The target is a bacterial chitooligosaccharide deacetylase.

Target sequence: MLDLTLTFDNGPEPEVTPLVLDILARHGLKTTFFVVGEKLEEPARLDLARRAYADGHRIGNHTFTHTIPLGQMEDSAAAVEELRRTDALVARTGETRKLFRPFGGGGKLGPHLMSPSVVDFLHDRGYSCVLWNAIPRDWADPEGWVETALQQIAAQDHTLIVLHDLPTGAMDRLEEFLDRAEAAGVTFREDYPEECVPMLAGKDVVPLDPFVAAVA

Starting minibinder: KVNVEEVKKFVDNGYDFKEFQYFLRDKGYLDDFFKEKGLTKEELDNLSPEDQKELVELIKKILKENKIYLI

Here is the predicted structure of the unmutated complex.
Amino acid sequence: MLDLTLTFDNGPEPEVTPLVLDILARHGLKTTFFVVGEKLEEPARLDLARRAYADGHRIGNHTFTHTIPLGQMEDSAAAVEELRRTDALVARTGETRKLFRPFGGGGKLGPHLMSPSVVDFLHDRGYSCVLWNAIPRDWADPEGWVETALQQIAAQDHTLIVLHDLPTGAMDRLEEFLDRAEAAGVTFREDYPEECVPMLAGKDVVPLDPFVAAVA
Amino acid sequence: KVNVEEVKKFVDNGYDFKEFQYFLRDKGYLDDFFKEKGLTKEELDNLSPEDQKELVELIKKILKENKIYLI
């Protein structure tokens, strides 16, 4: 029973995102793209997010600048603005689901992800906080990530994998990865493993303490 | 000019923003910022809010110009 949910962080990227969308469409897959708000201020990139939404993908909030983990921001109002500005831009795609993935700083889970003021915003806006349980480090290992991802998938029942539609070369192996996952008996899903969603529709489902800074 | 491989290796292996600022400072990549502000390298921890914002923008520029992606 190998279930896999695909997510792509840090786009849209004109050089890569269209190719990822083409591959996903050929395979009949619907996924989630967690987009950087600052990128959506460019009309061509907003159009790519709109295309992803029209293709049936979910569009999520991945902060505005993707520069400082929100739990490490000293200015609480600025940290909330990272979410609020991106929230407004994501809405322009037509997306009505409130999905947030924090900037992990290399894929690490920890109290650097959020601050109390950020959590208050997520509660008030009815956000789901979507984490992850597999990081094959595609951005750092474009030639080896597929093998790593397949090992991570085999180690658990439902994998929520983080990939990146960035111009690193890694997505050249995306279609190979999808084919090998299918051959290994993977079932593709659109929903997330419950253990990766500590906040669902504005309500805490598991303790947030491991993911929230004590001071914000 | 920065050593792209060195910076990329740092950000790829566990990004902490404060530690990244120290890394950039220690490599001399922020020297022009300190010179323009009349600050010493030791004053990195005590920047005004306005100077901190300018430092963040400089760091973003360094990353963008060198195609180094934060994850």

All structures and changes in binding described here were computed, and none was measured.

In the first round, Tyr29 to Phe and Leu44 to Phe, applied to the starting binder, yielded a much looser predicted binder. These positions, in the binder's third and fourth helices, had no consistent contact with the target before or after, so the interface did not explain the loss. The starting sequence remained the working design.

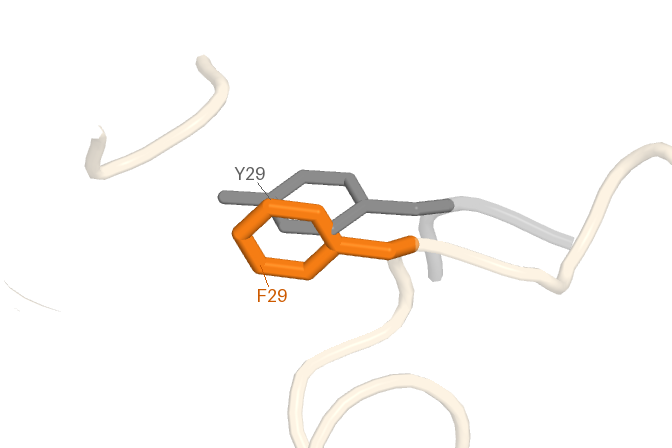
Tyr29 to Phe, with no target residue near enough to draw; close-ups show the old side chain in gray, the new one in orange and target residues in blue. Dashes in these pictures mark polar contacts in a single prediction; the text counts only contacts that most of the models share.

Under Phe17 to Trp and Ile71 to Ser, predicted affinity went up. In the binder's second helix, Phe17 had rested against the target's Ile68, with a backbone hydrogen bond to Gln72. The larger Trp kept both and also reached the target's Thr67. At the binder's C-terminus, Ile71 had touched the target's Gly106, Trp139 and His164. Ser stayed against Trp139 and hydrogen-bonded to the Gly106 backbone and, through its own backbone, to His66. The neighboring binder residue, Leu70, lost its hold on His66 and Thr67. This round could not divide the credit, and both mutations entered the working design.

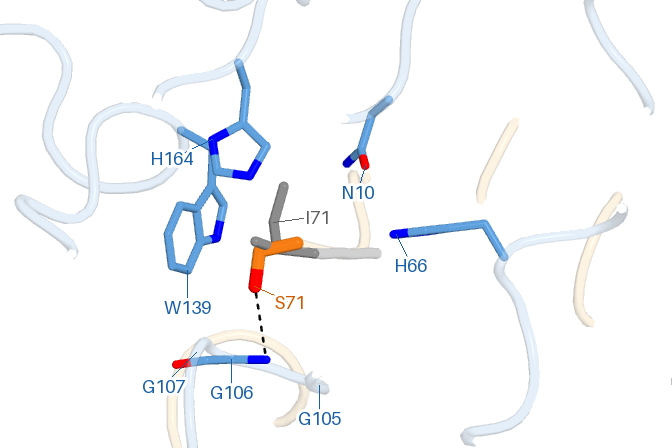
Ile71 to Ser, with the target's His66, Gly106, Trp139 and His164.

When the binder took on Asp12 to Trp and Tyr15 to Trp, its predicted engagement with the target was severely impaired. In the first helix, Trp12 kept the backbone hydrogen bond to the target's Arg137 and the contacts with Trp139 and Ala140, but lost Asp's hydrogen bond to Trp139. In the following loop, Trp15 reproduced Tyr's contacts with the target's Thr67, Pro69, Phe103 and Gly105. The missing bond or the added bulk may have been responsible, and the pair was discarded.

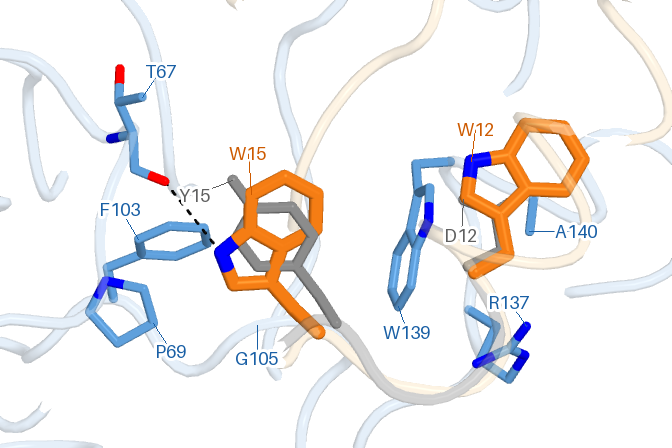
Asp12 to Trp and Tyr15 to Trp, with the target's Thr67, Pro69, Phe103, Gly105, Arg137 and Trp139.

In the next round, Asn13 to Ser and Tyr15 to Phe lowered predicted binding sharply. Binder residue 13 only traded a glancing contact with the target's Arg137 for one with Lys108. Phe15 still lay against the target's Pro69 and Gly105, but lost the Phe103 contact and the hydrogen bonds to the backbones of Thr67 and Gly105. This suggested that the Tyr hydroxyl helped seat the loop, although the mutation was not tested alone. Neither change was kept.

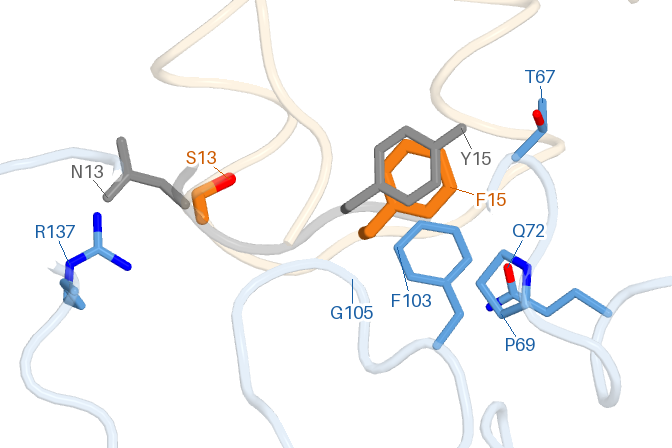
Asn13 to Ser and Tyr15 to Phe, with the target's Thr67, Pro69, Phe103, Gly105 and Arg137.

Leu63 to Ile and Ser71 to Ile rendered the binder far less sticky toward the target in the model. Position 63, in the fifth helix, had no lasting target contact with either side chain. Ile71 touched the target's Trp139 and His164 but gave up Ser's hydrogen bonds to His66 and Gly106, while the binder's Leu70 recovered its contacts with His66 and Thr67. Either crowding at the terminus or a β-branched residue within the helix could have caused the loss. The working design kept Leu63 and Ser71.

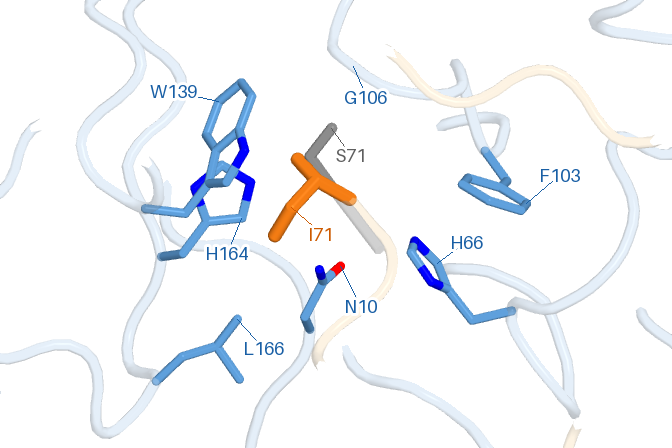
Ser71 to Ile, with the target's His66, Gly106, Trp139 and His164.

Leu70 to Phe, placed alone in the working design, appeared strongly unfavorable to predicted binding. In the binder's terminal loop, Leu70 had lain against the target's Phe103 and made a backbone hydrogen bond to Asn10. Phe kept both and added contact with the target's His66, so no lost interaction accounted for the result. The rigid ring may have fitted this space less well than Leu, which was retained.

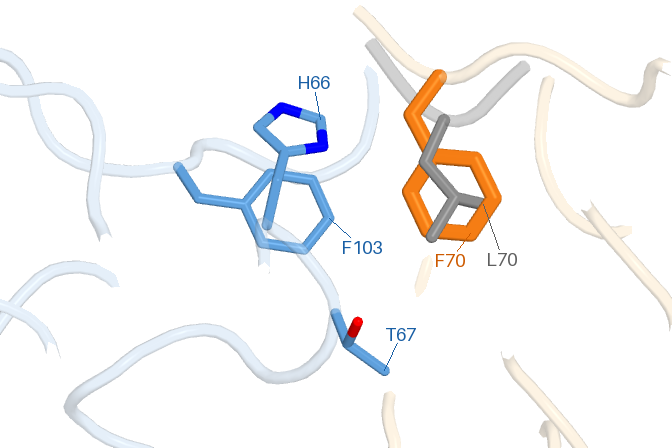
Leu70 to Phe, with the target's His66, Thr67 and Phe103.

Tyr15 to Ser and Ser71 to Ala, applied together, yielded a much looser predicted binder. Ser15 held none of Tyr's contacts with the target's Thr67, Pro69, Phe103 and Gly105. Ala71 sat against the target's Trp139 and His164 without Ser's hydrogen bonds, and the backbone of the binder's Gly14 gained a hydrogen bond to the target's Lys108. Both mutations removed interactions, so this round alone could not assign the loss. The pair was dropped.

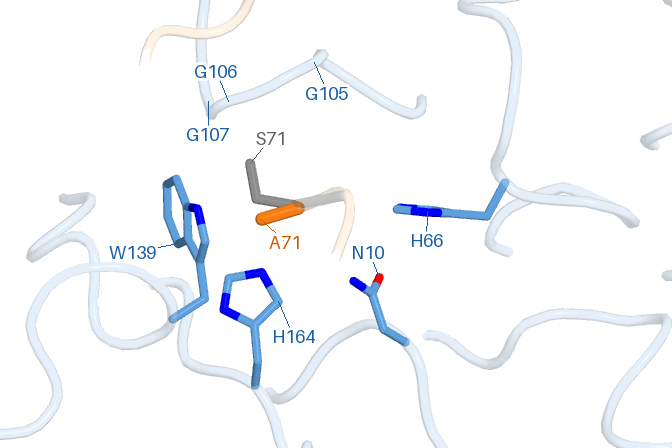
Ser71 to Ala, with the target's His66, Gly106, Trp139 and His164.

Under Tyr15 to Arg and Ser71 to Ala, computed affinity went down steeply. Arg15 merely grazed the target's Gly105, so a long, charged chain did not appear to replace the aromatic ring. Ala71 again met the target's Trp139 and His164, and the binder's Leu70 regained its backbone hydrogen bond to His66. The working design stayed as it was.

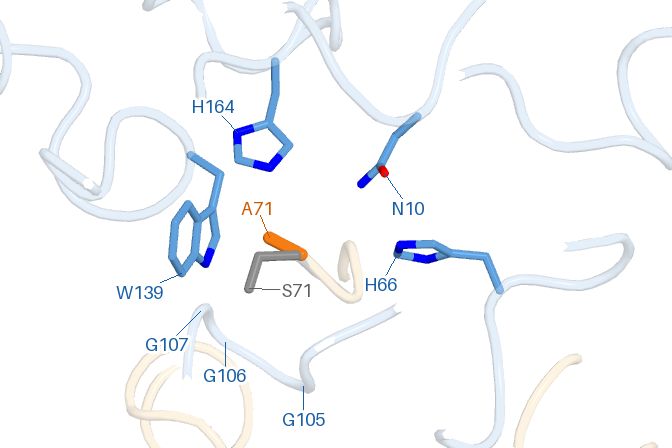
Ser71 to Ala, with the target's Asn10, His66, Gly106, Trp139 and His164.

With Tyr69 to Arg and Leu70 to Phe, the binder's expected engagement was badly impaired. Tyr69 had covered the target's Leu166, Pro167 and Thr168, a largely nonpolar patch that would be expected to suit a ring better than a charge. Neither new residue could be placed reliably, so their contacts were unknown. Since Phe70 had already caused a large predicted loss alone, the effect of Arg69 remained open. Both were rejected.

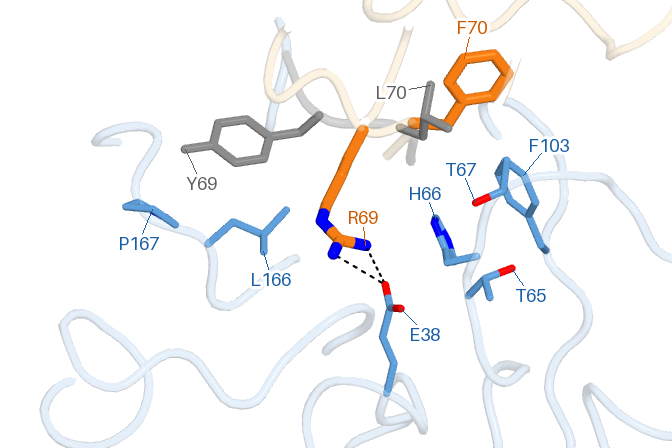
Tyr69 to Arg and Leu70 to Phe, with the target's His66, Phe103, Leu166 and Pro167.

Tested on its own, Ser71 to Ala raised predicted binding. The terminal residue gave up its hydrogen bonds to the target's His66 and Gly106, kept its contact with Trp139 and added His164. A methyl group may have suited these rings better than a hydroxyl, which must shed water to be buried. The result also pointed to the loss of Tyr15 as the cause in the earlier rounds that included Ala71. The mutation joined Trp17 in the working design.

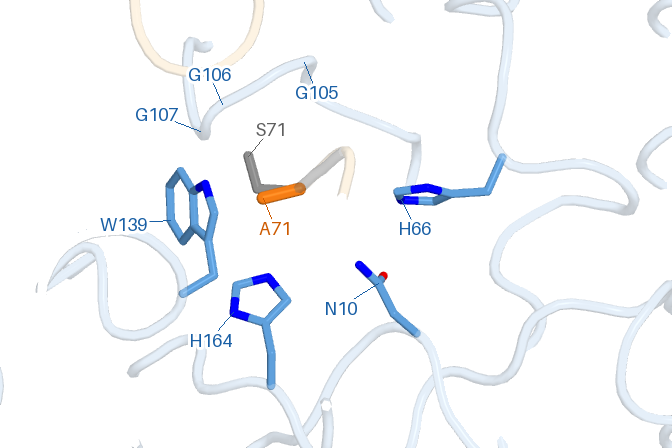
Ser71 to Ala, with the target's His66, Gly106, Trp139 and His164.

Gly14 to His and Ala71 to Pro made the modelled binder much less sticky toward the target. In the loop after the first helix, Gly14 had brushed the target's Gly105 and Lys108, and His brushed only Lys108. Pro71 kept the target's Trp139 but exchanged His164 for Gly106. The binder's Asp12 and Leu70 picked up contacts with the target's Ala140 and Thr67, respectively. Both mutations restrict backbone freedom, and either might have strained its loop. Neither was carried forward.

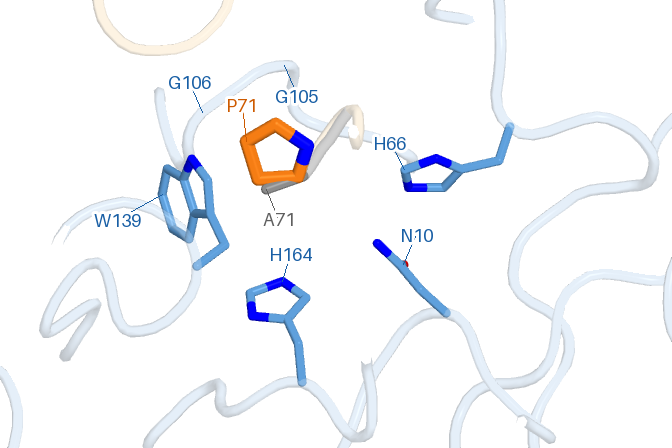
Ala71 to Pro, with the target's Gly106, Trp139 and His164.

The predictions indicated that Asp12 to Thr and Trp17 to Ile, placed in the working design, were highly unfavorable to binding. Thr12 kept the backbone hydrogen bond to the target's Arg137 and touched Ala140, but lost the hydrogen bond to Trp139. Ile17 stayed against the target's Ile68 and Gln72, but lost Thr67 and the backbone hydrogen bond to Gln72. The binder's Val56 gained contact with Ile68. Both mutated sites had given something up, so either could have contributed, and the pair was set aside.

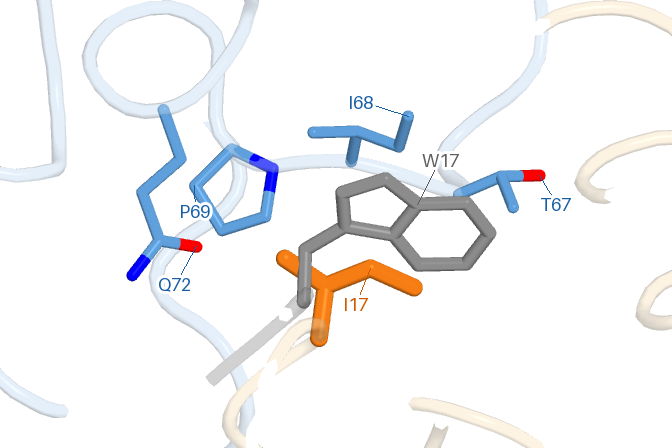
Trp17 to Ile, with the target's Thr67, Ile68, Pro69 and Gln72.

Ala71 to Val, applied to the working design, yielded a looser predicted binder. Val touched the target's Trp139 and His164 just as Ala had, and the binder's Leu70 gained contact with Thr67. The same Leu70 contact had accompanied Ile and Pro at position 71, hinting that a larger terminal residue shifted the loop. Ala71 stayed.

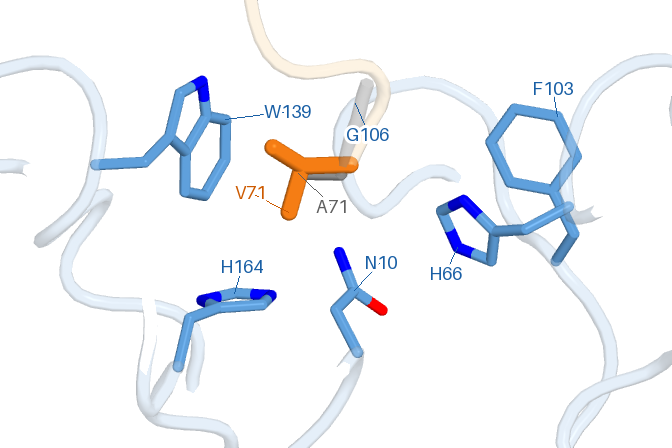
Ala71 to Val, with the target's His66, Phe103, Trp139 and His164.

Under Ala71 to Arg, predicted affinity fell a long way. Arg kept the target's Trp139 but lay against Leu166 in place of His164, while the binder's Leu70 added contacts with His66 and Thr67. A long, charged side chain probably could not settle where the methyl group had sat. Ala71 was again retained.

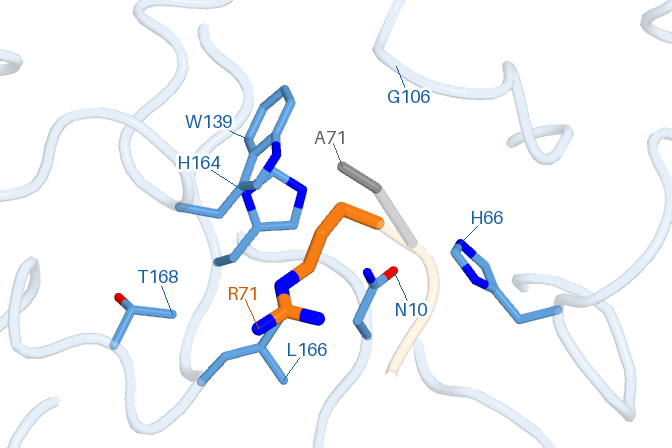
Ala71 to Arg, with the target's His66, Trp139, His164 and Leu166.

When the binder took on Trp17 to Phe, its predicted engagement was impaired. Phe preserved the contact with the target's Ile68 and the backbone hydrogen bond to Gln72, but no longer lay against Thr67 or Gln72. The binder's Asp12 gained contact with the target's Ala140. This single reversal showed that Trp17 contributed in its own right, probably because its broader ring covered more of the target loop. It remained in the working design.

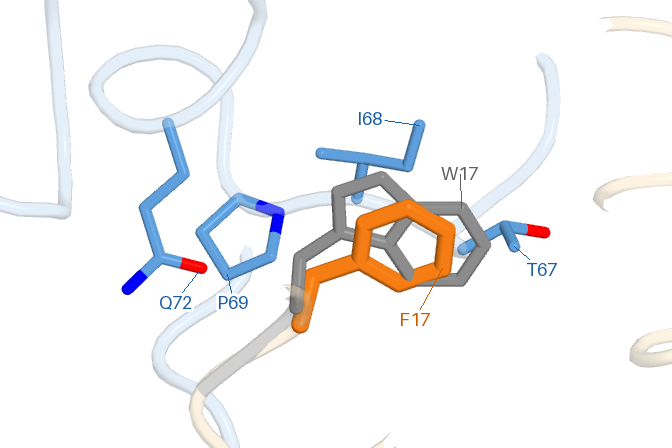
Trp17 to Phe, with the target's Thr67, Ile68, Pro69 and Gln72.

Together, Trp17 to Phe and Lys60 to Gln lowered predicted binding. Phe17 lost the same contacts as before. In the fifth helix, Gln60 stayed against the target's Thr67 and replaced Lys's salt bridge to Glu38 with a hydrogen bond to Thr67. Elsewhere, the binder's Tyr15 lost the target's Pro69, while its Asp12 and Val56 gained Ala140 and Ile68, respectively. The decline was broadly like that with Phe17 alone, so the salt bridge was not shown to be essential. Neither mutation was kept.

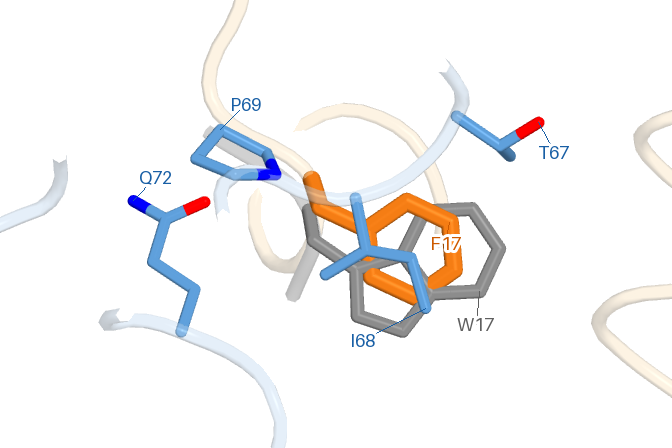
Trp17 to Phe, with the target's Thr67, Ile68, Pro69 and Gln72.

Trp17 to Arg rendered the binder far less sticky toward the target in the prediction. Arg touched only the target's Ile68, losing Thr67 and Gln72 along with the backbone hydrogen bond. New contacts from the binder's Asp12 and Val56 to the target's Ala140 and Ile68 did not compensate. A flexible, charged chain was probably a poor substitute for a broad ring here, and Trp17 stayed.

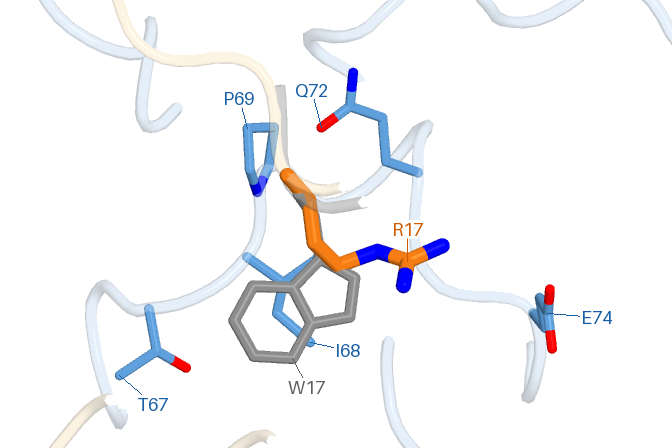
Trp17 to Arg, with the target's Thr67, Ile68, Gln72 and Glu74.

The best design was the working design from the tenth round, which differed from the start by Phe17 to Trp and Ile71 to Ala. It was predicted to bind far better than the starting binder, and its interface was modelled with confidence.

Final sequence: KVNVEEVKKFVDNGYDWKEFQYFLRDKGYLDDFFKEKGLTKEELDNLSPEDQKELVELIKKILKENKIYLA

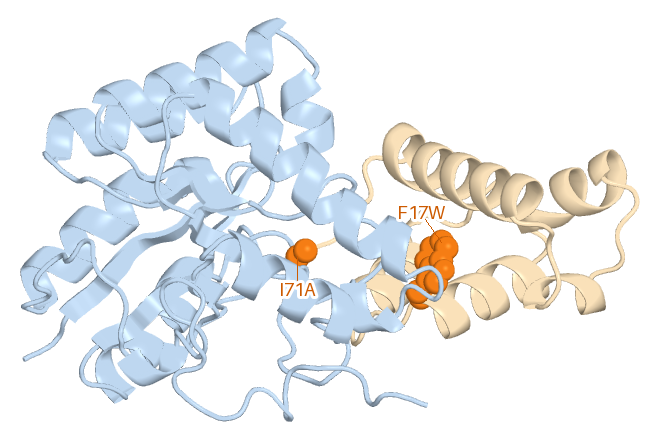
The final complex, with the target in pale blue, the binder in pale orange and the side chains that differ from the start as orange spheres.

Against this target, the predictions favored broad aromatic residues along the loop around its Thr67 and Ile68. Binder position 17 did best with Trp, which spanned the target's Thr67, Ile68 and Gln72. Position 15 appeared to need Tyr, with its ring against the target's Pro69, Phe103 and Gly105 and a hydrogen bond to the Thr67 backbone. At the binder's C-terminus, compact nonpolar side chains were preferred: Ala71 against the target's Trp139 and His164, and Leu70 against Phe103, with its backbone bonded to Asn10 and His66.

Other contacts were present in the best design but never tested in isolation. The binder's Tyr69 covered the target's Leu166, Pro167 and Thr168. Its Asp12 hydrogen-bonded to the target's Arg137 and Trp139, and its Asp16 to Gln72, while its Lys18 and Lys60 formed salt bridges with the target's Glu74 and Glu38.

The predictions argued against anything larger than Ala at binder position 71, against Phe at 70, against trading Trp17 for a smaller or charged residue, and against replacing Tyr15. They also called for caution with helix positions away from the target, where a pair of mutations caused a large predicted loss without touching it.